# A minibinder against a Cyberlindnera fabianii SRPBCC protein

## The starting design and how it sits

The target is an SRPBCC domain-containing protein from Cyberlindnera fabianii, possibly a single domain of it, and the binder is a three-helix protein of 68 residues. All structures and binding outcomes here are computed, and none comes from an assay.

Target sequence: MSFFKQTITTEITINATPEQVRRALLDFASWDEWNPMVNQVTLGDKTPEELEPGDEIGVNFVVLGDMAAEVEILSNTESEFSWVGKLLTGYVFQGRHFFKFTALEETGVTKTKFVHGEDFSGALVPIYFALSSVEKSRKNYINLNKRFKAHVEKLAL

Starting design: SRERREEIIERAREAAEALKASMSPEEIEAWIDALRPNIRRLKKRGDNSALTRLVIEILEAILEVPRA

Predicted structure:
Amino acid sequence: MSFFKQTITTEITINATPEQVRRALLDFASWDEWNPMVNQVTLGDKTPEELEPGDEIGVNFVVLGDMAAEVEILSNTESEFSWVGKLLTGYVFQGRHFFKFTALEETGVTKTKFVHGEDFSGALVPIYFALSSVEKSRKNYINLNKRFKAHVEKLAL
Amino acid sequence: SRERREEIIERAREAAEALKASMSPEEIEAWIDALRPNIRRLKKRGDNSALTRLVIEILEAILEVPRA
């Protein structure tokens, strides 16, 4: 009985190392060039690499019609970058947005398994997915993955 | 933005109607049991922001839709 929770998980292989993937992901200034879900990040005095769990950043969700929000960083490691955004409270609606990037070895070449998704929870989750559908929402994550892959692989040439 | 707010509330009401028509009585009861504390909690915050009022109205609209 988990209809107040919904998870979207997607995966793509990127022909670059996890370090290259992470560096490209944390280059927030480039997001308006490739990121179809978020086009702007607002930082305080920290660099993206200095962000720690508990820090807050501003994010403009262009995919939601330019919805500006503040999100809380949950992880910023060599293999994960994630945040949580809440609508008023997490009991009403929250999303834990995650990017994971781990090594894949193929014939002596290191590539990246890039896992991208979101854990939704809260009382409004059924309404949100009734209006948006899970399948339609999932396409936004897949689209991001494809554009990010192209962006990173172009840099790695 | 009053027109946009009213449109959002009406779309939420329509979605709630469709969802309740497809849900079991047990699922509907669980949803109602989650919604009521959220409404109380939001009202007790004393936050009169437009966003808080909109969210409260959406939650109340969901409760008002009859069980199928």

The binder covers a largely hydrophobic surface. From its helix 1, A15 and L19 meet the target helix bearing P126, I127, A130 and L131. Binder M23, in a loop, and E27, W31 and A34, in helix 2, gather around target F3 and F4, while N38, R41 and L42 reach target Y91 and L88. From helix 3, L51, V55, L59 and I62 lie along target L87, L88, L124 and I127.

Each mutant is made from, and compared with, the working design, meaning the best one so far.

## Around target L124 and Y91

The first replacement is L59K, at a binder leucine in helix 3 that packs on target L124. It is predicted to weaken binding greatly. The mutant has no reliable docked position, probably because a charged amine is costly to bury against leucine. L59 stays.

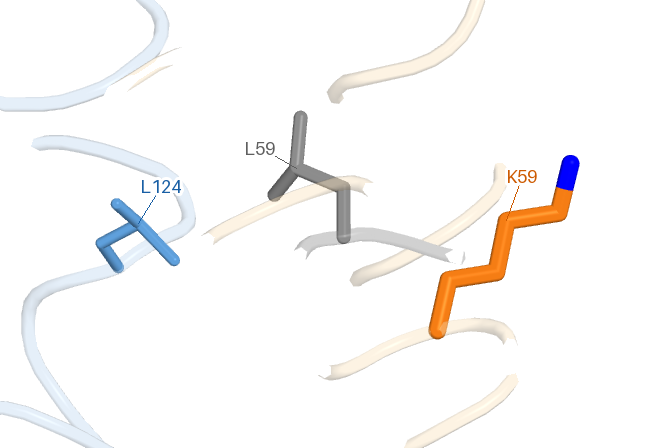
L59K laid onto the earlier design's pose near target L124, with the old side chain gray, the new one orange and target residues blue. These views use one predicted model apiece and draw its polar contacts as dashes; some don't hold up in repeat predictions, and the text doesn't count them.

R41A shortens a helix 2 arginine that rests on target Y91. Predicted binding by this mutant trails that of the working design. Alanine keeps no steady contact, although binder L35 gains one with target A123. A methyl group presumably cannot reach the ring that arginine lies against, and R41 is kept.

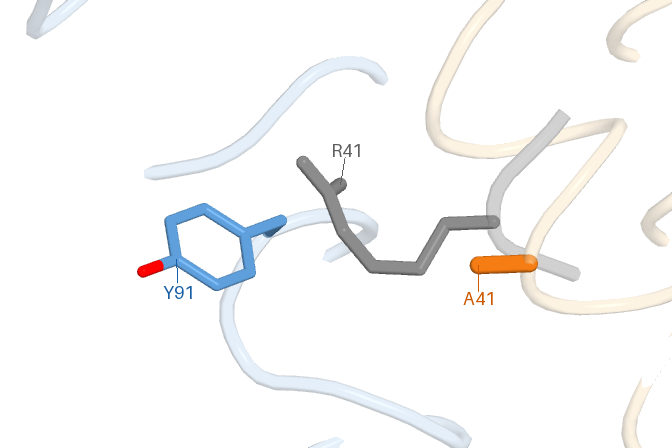
R41A beside target Y91.

N38L replaces a helix 2 asparagine that packs on target Y91 and hydrogen-bonds to its backbone. In the model, the mutant engages the target more strongly than the working design does. Leucine packs on both Y91 and V92, and binder V55 also reaches V92. The added nonpolar packing seems to outweigh the loss of the hydrogen bond and of the binder-to-target contacts from M23 to F3, A34 to F4 and R41 to Y91. N38L is carried forward.

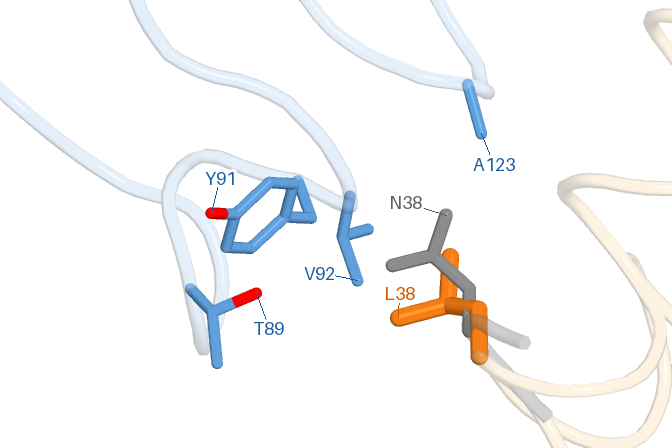
N38L among target T89, Y91, V92 and A123.

A34S and L38R come together in helix 2, where A34 now touches target F3 and L38 covers Y91 and V92. The prediction marks this mutant as a much worse binder, and it is dropped. No dependable pose emerges. Both replacements put polar groups against hydrophobic side chains, so either could be responsible.

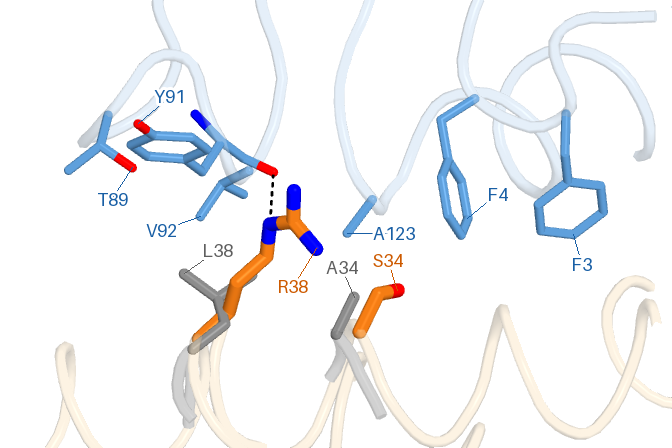
L38R and A34S with target F3, F4, T89, Y91, V92 and A123.

## Along the target's 124–131 helix and L87–L88

A15V enlarges a helix 1 alanine facing target I127 and L131, and its partner L51I alters a helix 3 leucine lying on L87 and L88. Their predicted effect on binding, judged against the working design, is a reduction. V15 keeps alanine's partners, whereas I51 holds L87 but loses L88. That loss may matter, as may crowding at position 15, but the pair cannot be separated. Neither is kept.

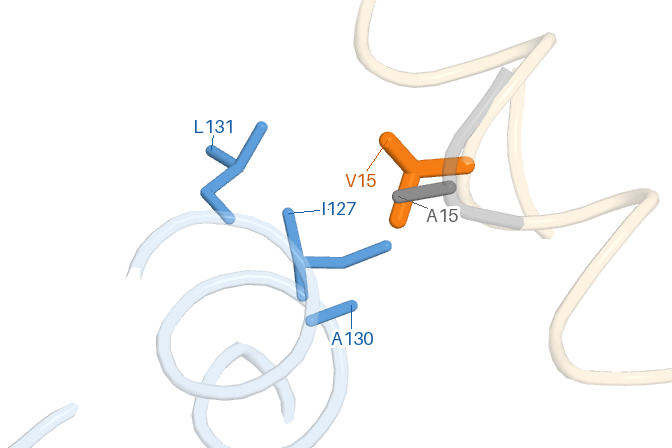
A15V facing target I127, A130 and L131.

The next mutant combines L19M with L51V. Binder L19, in helix 1, packs on target P126, I127 and A130, and L51 on L87 and L88. According to the prediction, it binds far worse than the working design. M19 loses I127, and V51 only grazes its two partners. Thinner packing at either site could explain the result, and both leucines remain.

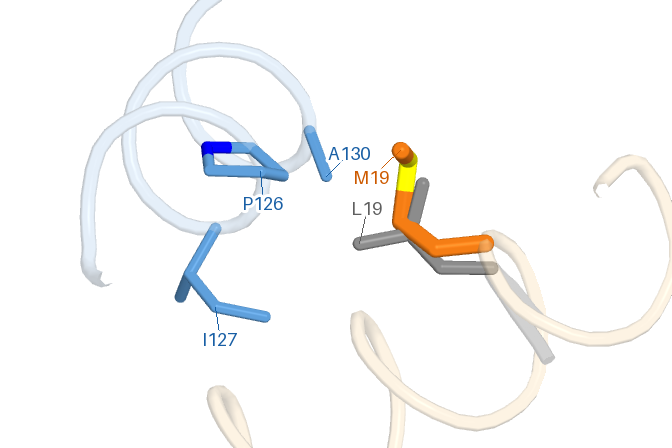
L19M against target P126, I127 and A130.

L35W puts a large aromatic group in helix 2, where the leucine just brushes target A123. It is expected to weaken binding severely. The model finds no convincing way to dock the mutant. A lightly touching residue need not have empty space beside it, and the indole ring may simply not fit. L35 stays.

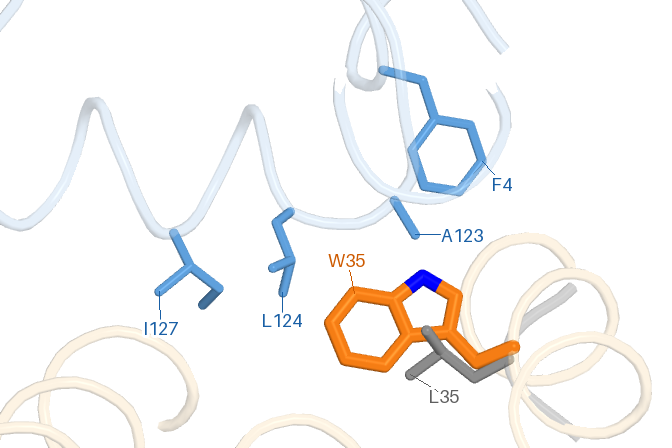
L35W near target F4, A123, L124 and I127.

R41W and V55L change an arginine that now only skims target Y91 and a helix 3 valine that sits on L87, L88 and V92. Computed binding falls far behind that of the working design. With no trustworthy pose, there are no new contacts to read. Both side chains grow, so crowding is plausible at either position. The mutant is set aside.

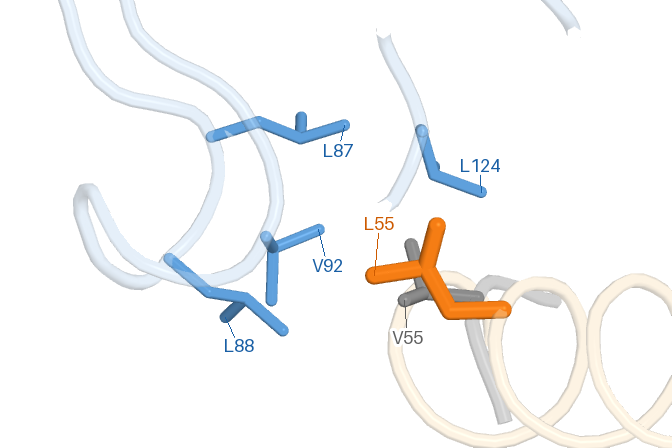
V55L with target L87, L88, V92 and L124.

A15M, made alone, lengthens the binder alanine that packs on target I127 and L131. The mutant is modelled as engaging the target much less strongly than the working design does. Methionine touches A130 and L131 but no longer I127. As with the earlier valine mutant, the likely lesson is that a small residue lets the two helices approach closely. A15 stays.

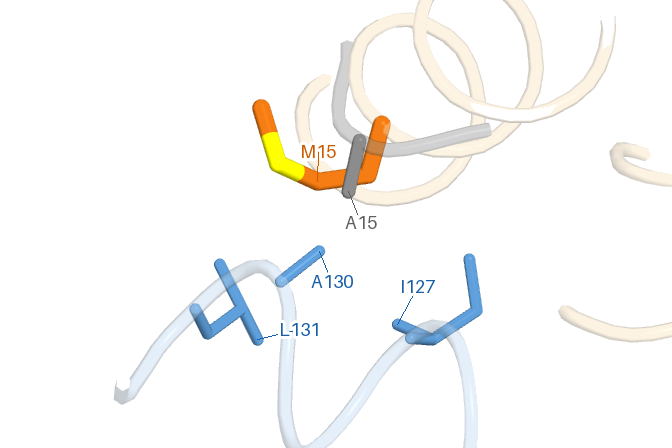
A15M facing target I127, A130 and L131.

## Helix 2, target F3 and F4, and their neighbors

W31Y replaces a binder tryptophan that packs on target F4, P126 and I127 and hydrogen-bonds to the backbone of A123. The prediction rates the mutant a better binder. Tyrosine keeps the hydrogen bond and packs on F3, F4 and P126. Binder A34 regains F4, while L19 loses I127 and A130. The smaller ring may settle more easily beside the two phenylalanines while still offering a hydrogen-bond donor. W31Y joins the working design.

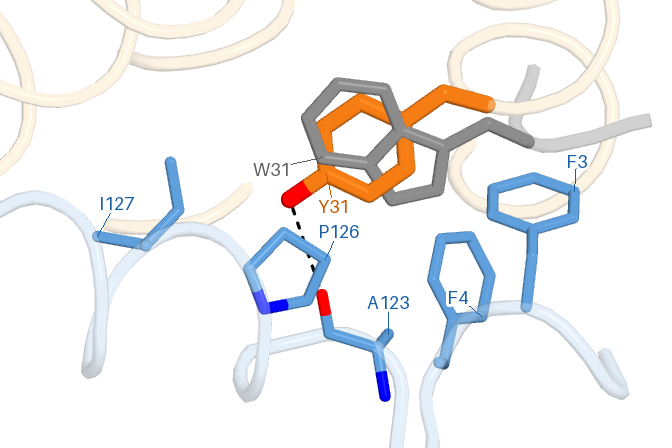
W31Y among target F3, F4, A123, P126 and I127.

Y31N removes that ring from its place among target F3, F4, P126 and A123, while V55I enlarges the valine on L87, L88 and V92. The computed effect on binding is a large reduction. The mutant docks in no clear orientation. Asparagine can donate a hydrogen bond but lacks the reach and surface of either aromatic residue, which is a likely cause, though isoleucine may contribute. Neither is kept.

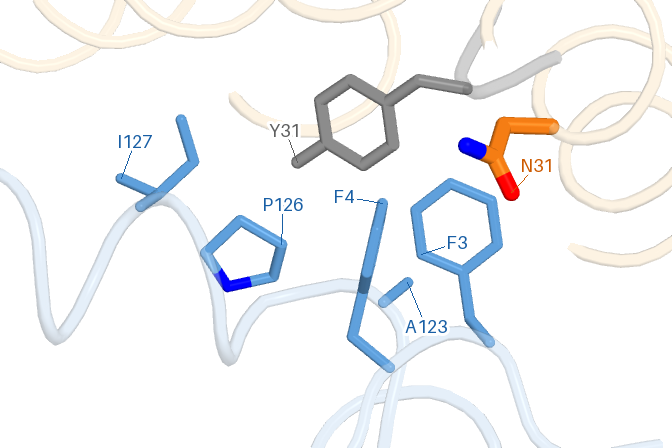
Y31N among target F3, F4, A123, P126 and I127.

A34S is next paired with L59R. Binder A34 now touches target M1 and F4, and L59 rests on L124. By the prediction, this mutant binds far worse than the working design, and it is discarded. Its placement on the target is unresolved. Arginine brings a charge to position 59 as lysine did, which could suffice, so the serine's own effect remains unknown.

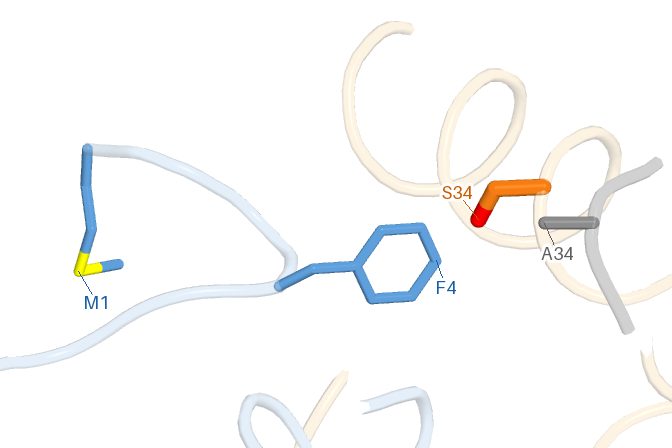
A34S beside target M1 and F4.

A30E and A34V replace two helix 2 alanines, the first on target F3 and the second on M1 and F4. Together they are predicted to improve binding. E30 packs on F3 and V34 on F4, while binder M23 and E27 gain contact with F3, and A15 with I127. Valine and the carbon stem of glutamate may enclose the phenylalanines more fully, though neither can be credited alone. Both are carried forward.

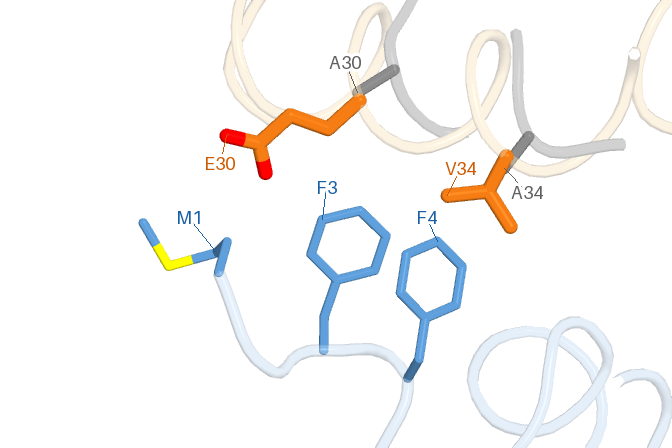
A34V and A30E with target M1, F3 and F4.

L35F places a benzene ring where the binder's leucine makes only glancing contact with target A123. Modelled binding falls short of that of the working design. Phenylalanine packs on A123 and L124, but binder A15 loses I127. Together with the tryptophan result, this suggests that bulk here disturbs the fit elsewhere, even when it adds local contact. L35 is retained.

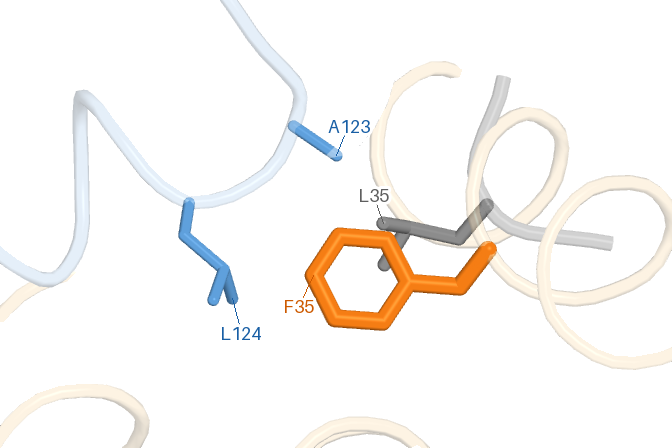
L35F against target A123 and L124.

E30D shortens the binder glutamate that lies on target F3. The mutant is predicted to engage the target about as strongly as the working design does. Aspartate only brushes F3 and F4, so close packing from this position appears to matter little. E30 stays.

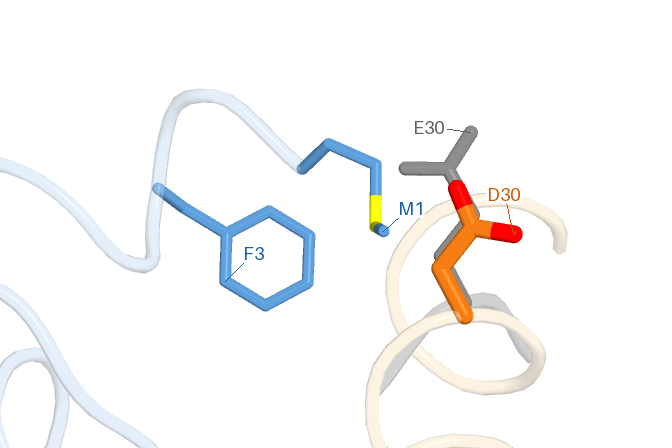
E30D near target M1 and F3.

## Helix 1 at target P126 and I127

A12V and L19V are both in helix 1, where A12 barely reaches target I127 and L19 now packs only on P126. The prediction marks the mutant as a better binder. V12 still makes only light contact with I127, V19 packs on both P126 and I127, and binder I58 gains target L124. A shorter side chain at 19 may let the binder sit closer, but neither valine is tested alone. Both are kept.

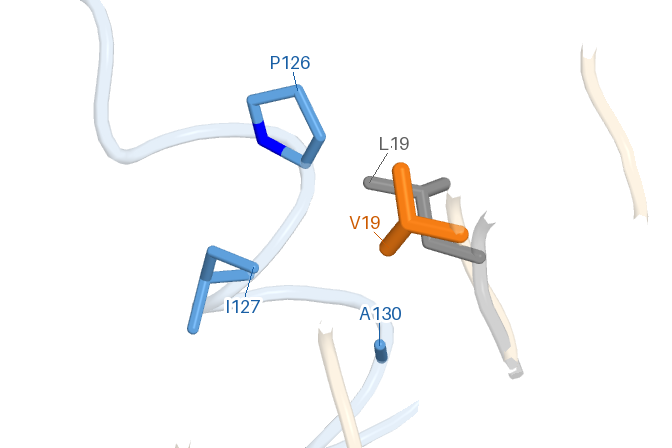
L19V against target P126, I127 and A130.

## What the target wants

The A12V and L19V mutant is the best design overall, and it also carries A30E, W31Y, A34V and N38L. It is predicted to bind far better than the starting design, and its interface is modelled with confidence.

Final design: SRERREEIIERVREAAEAVKASMSPEEIEEYIDVLRPLIRRLKKRGDNSALTRLVIEILEAILEVPRA

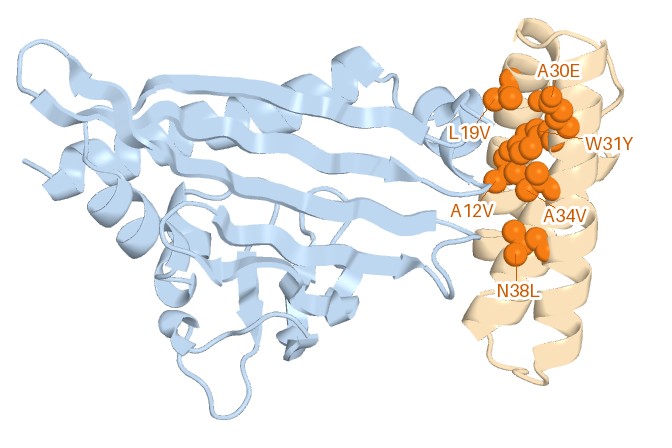
The final complex, with the target pale blue, the binder pale orange and side chains that differ from the start as orange spheres.

The predictions favor closely fitted nonpolar packing around one backbone hydrogen bond. At binder position 31 they favor an aromatic donor, tyrosine over tryptophan, that packs on target F3, F4 and P126 and bonds to A123. Binder M23, E27, E30 and V34 complete the cover of the phenylalanines, with aspartate serving about as well at 30.

They also favor leucine at 38 for target Y91 and V92, leucine at 59 for L124, and a small alanine at 15 for I127 and L131, with V19 nearby. L51 and V55 are the preferred residues over target L87 and L88, although their alternatives appear only in double mutants. Binder R11, T52, I58 and I62 also make contact but are untested.

The predictions argue against positive charge at 59, long side chains at 15 and aromatic rings at 35. Alanine at 41 also fares worse, in a design where the arginine still rests on Y91. With less certainty, since each comes paired with another replacement, they disfavor arginine at 38, asparagine at 31 and serine at 34. The surface is hydrophobic, but added bulk is favored only where it appears to leave the neighboring helices well seated.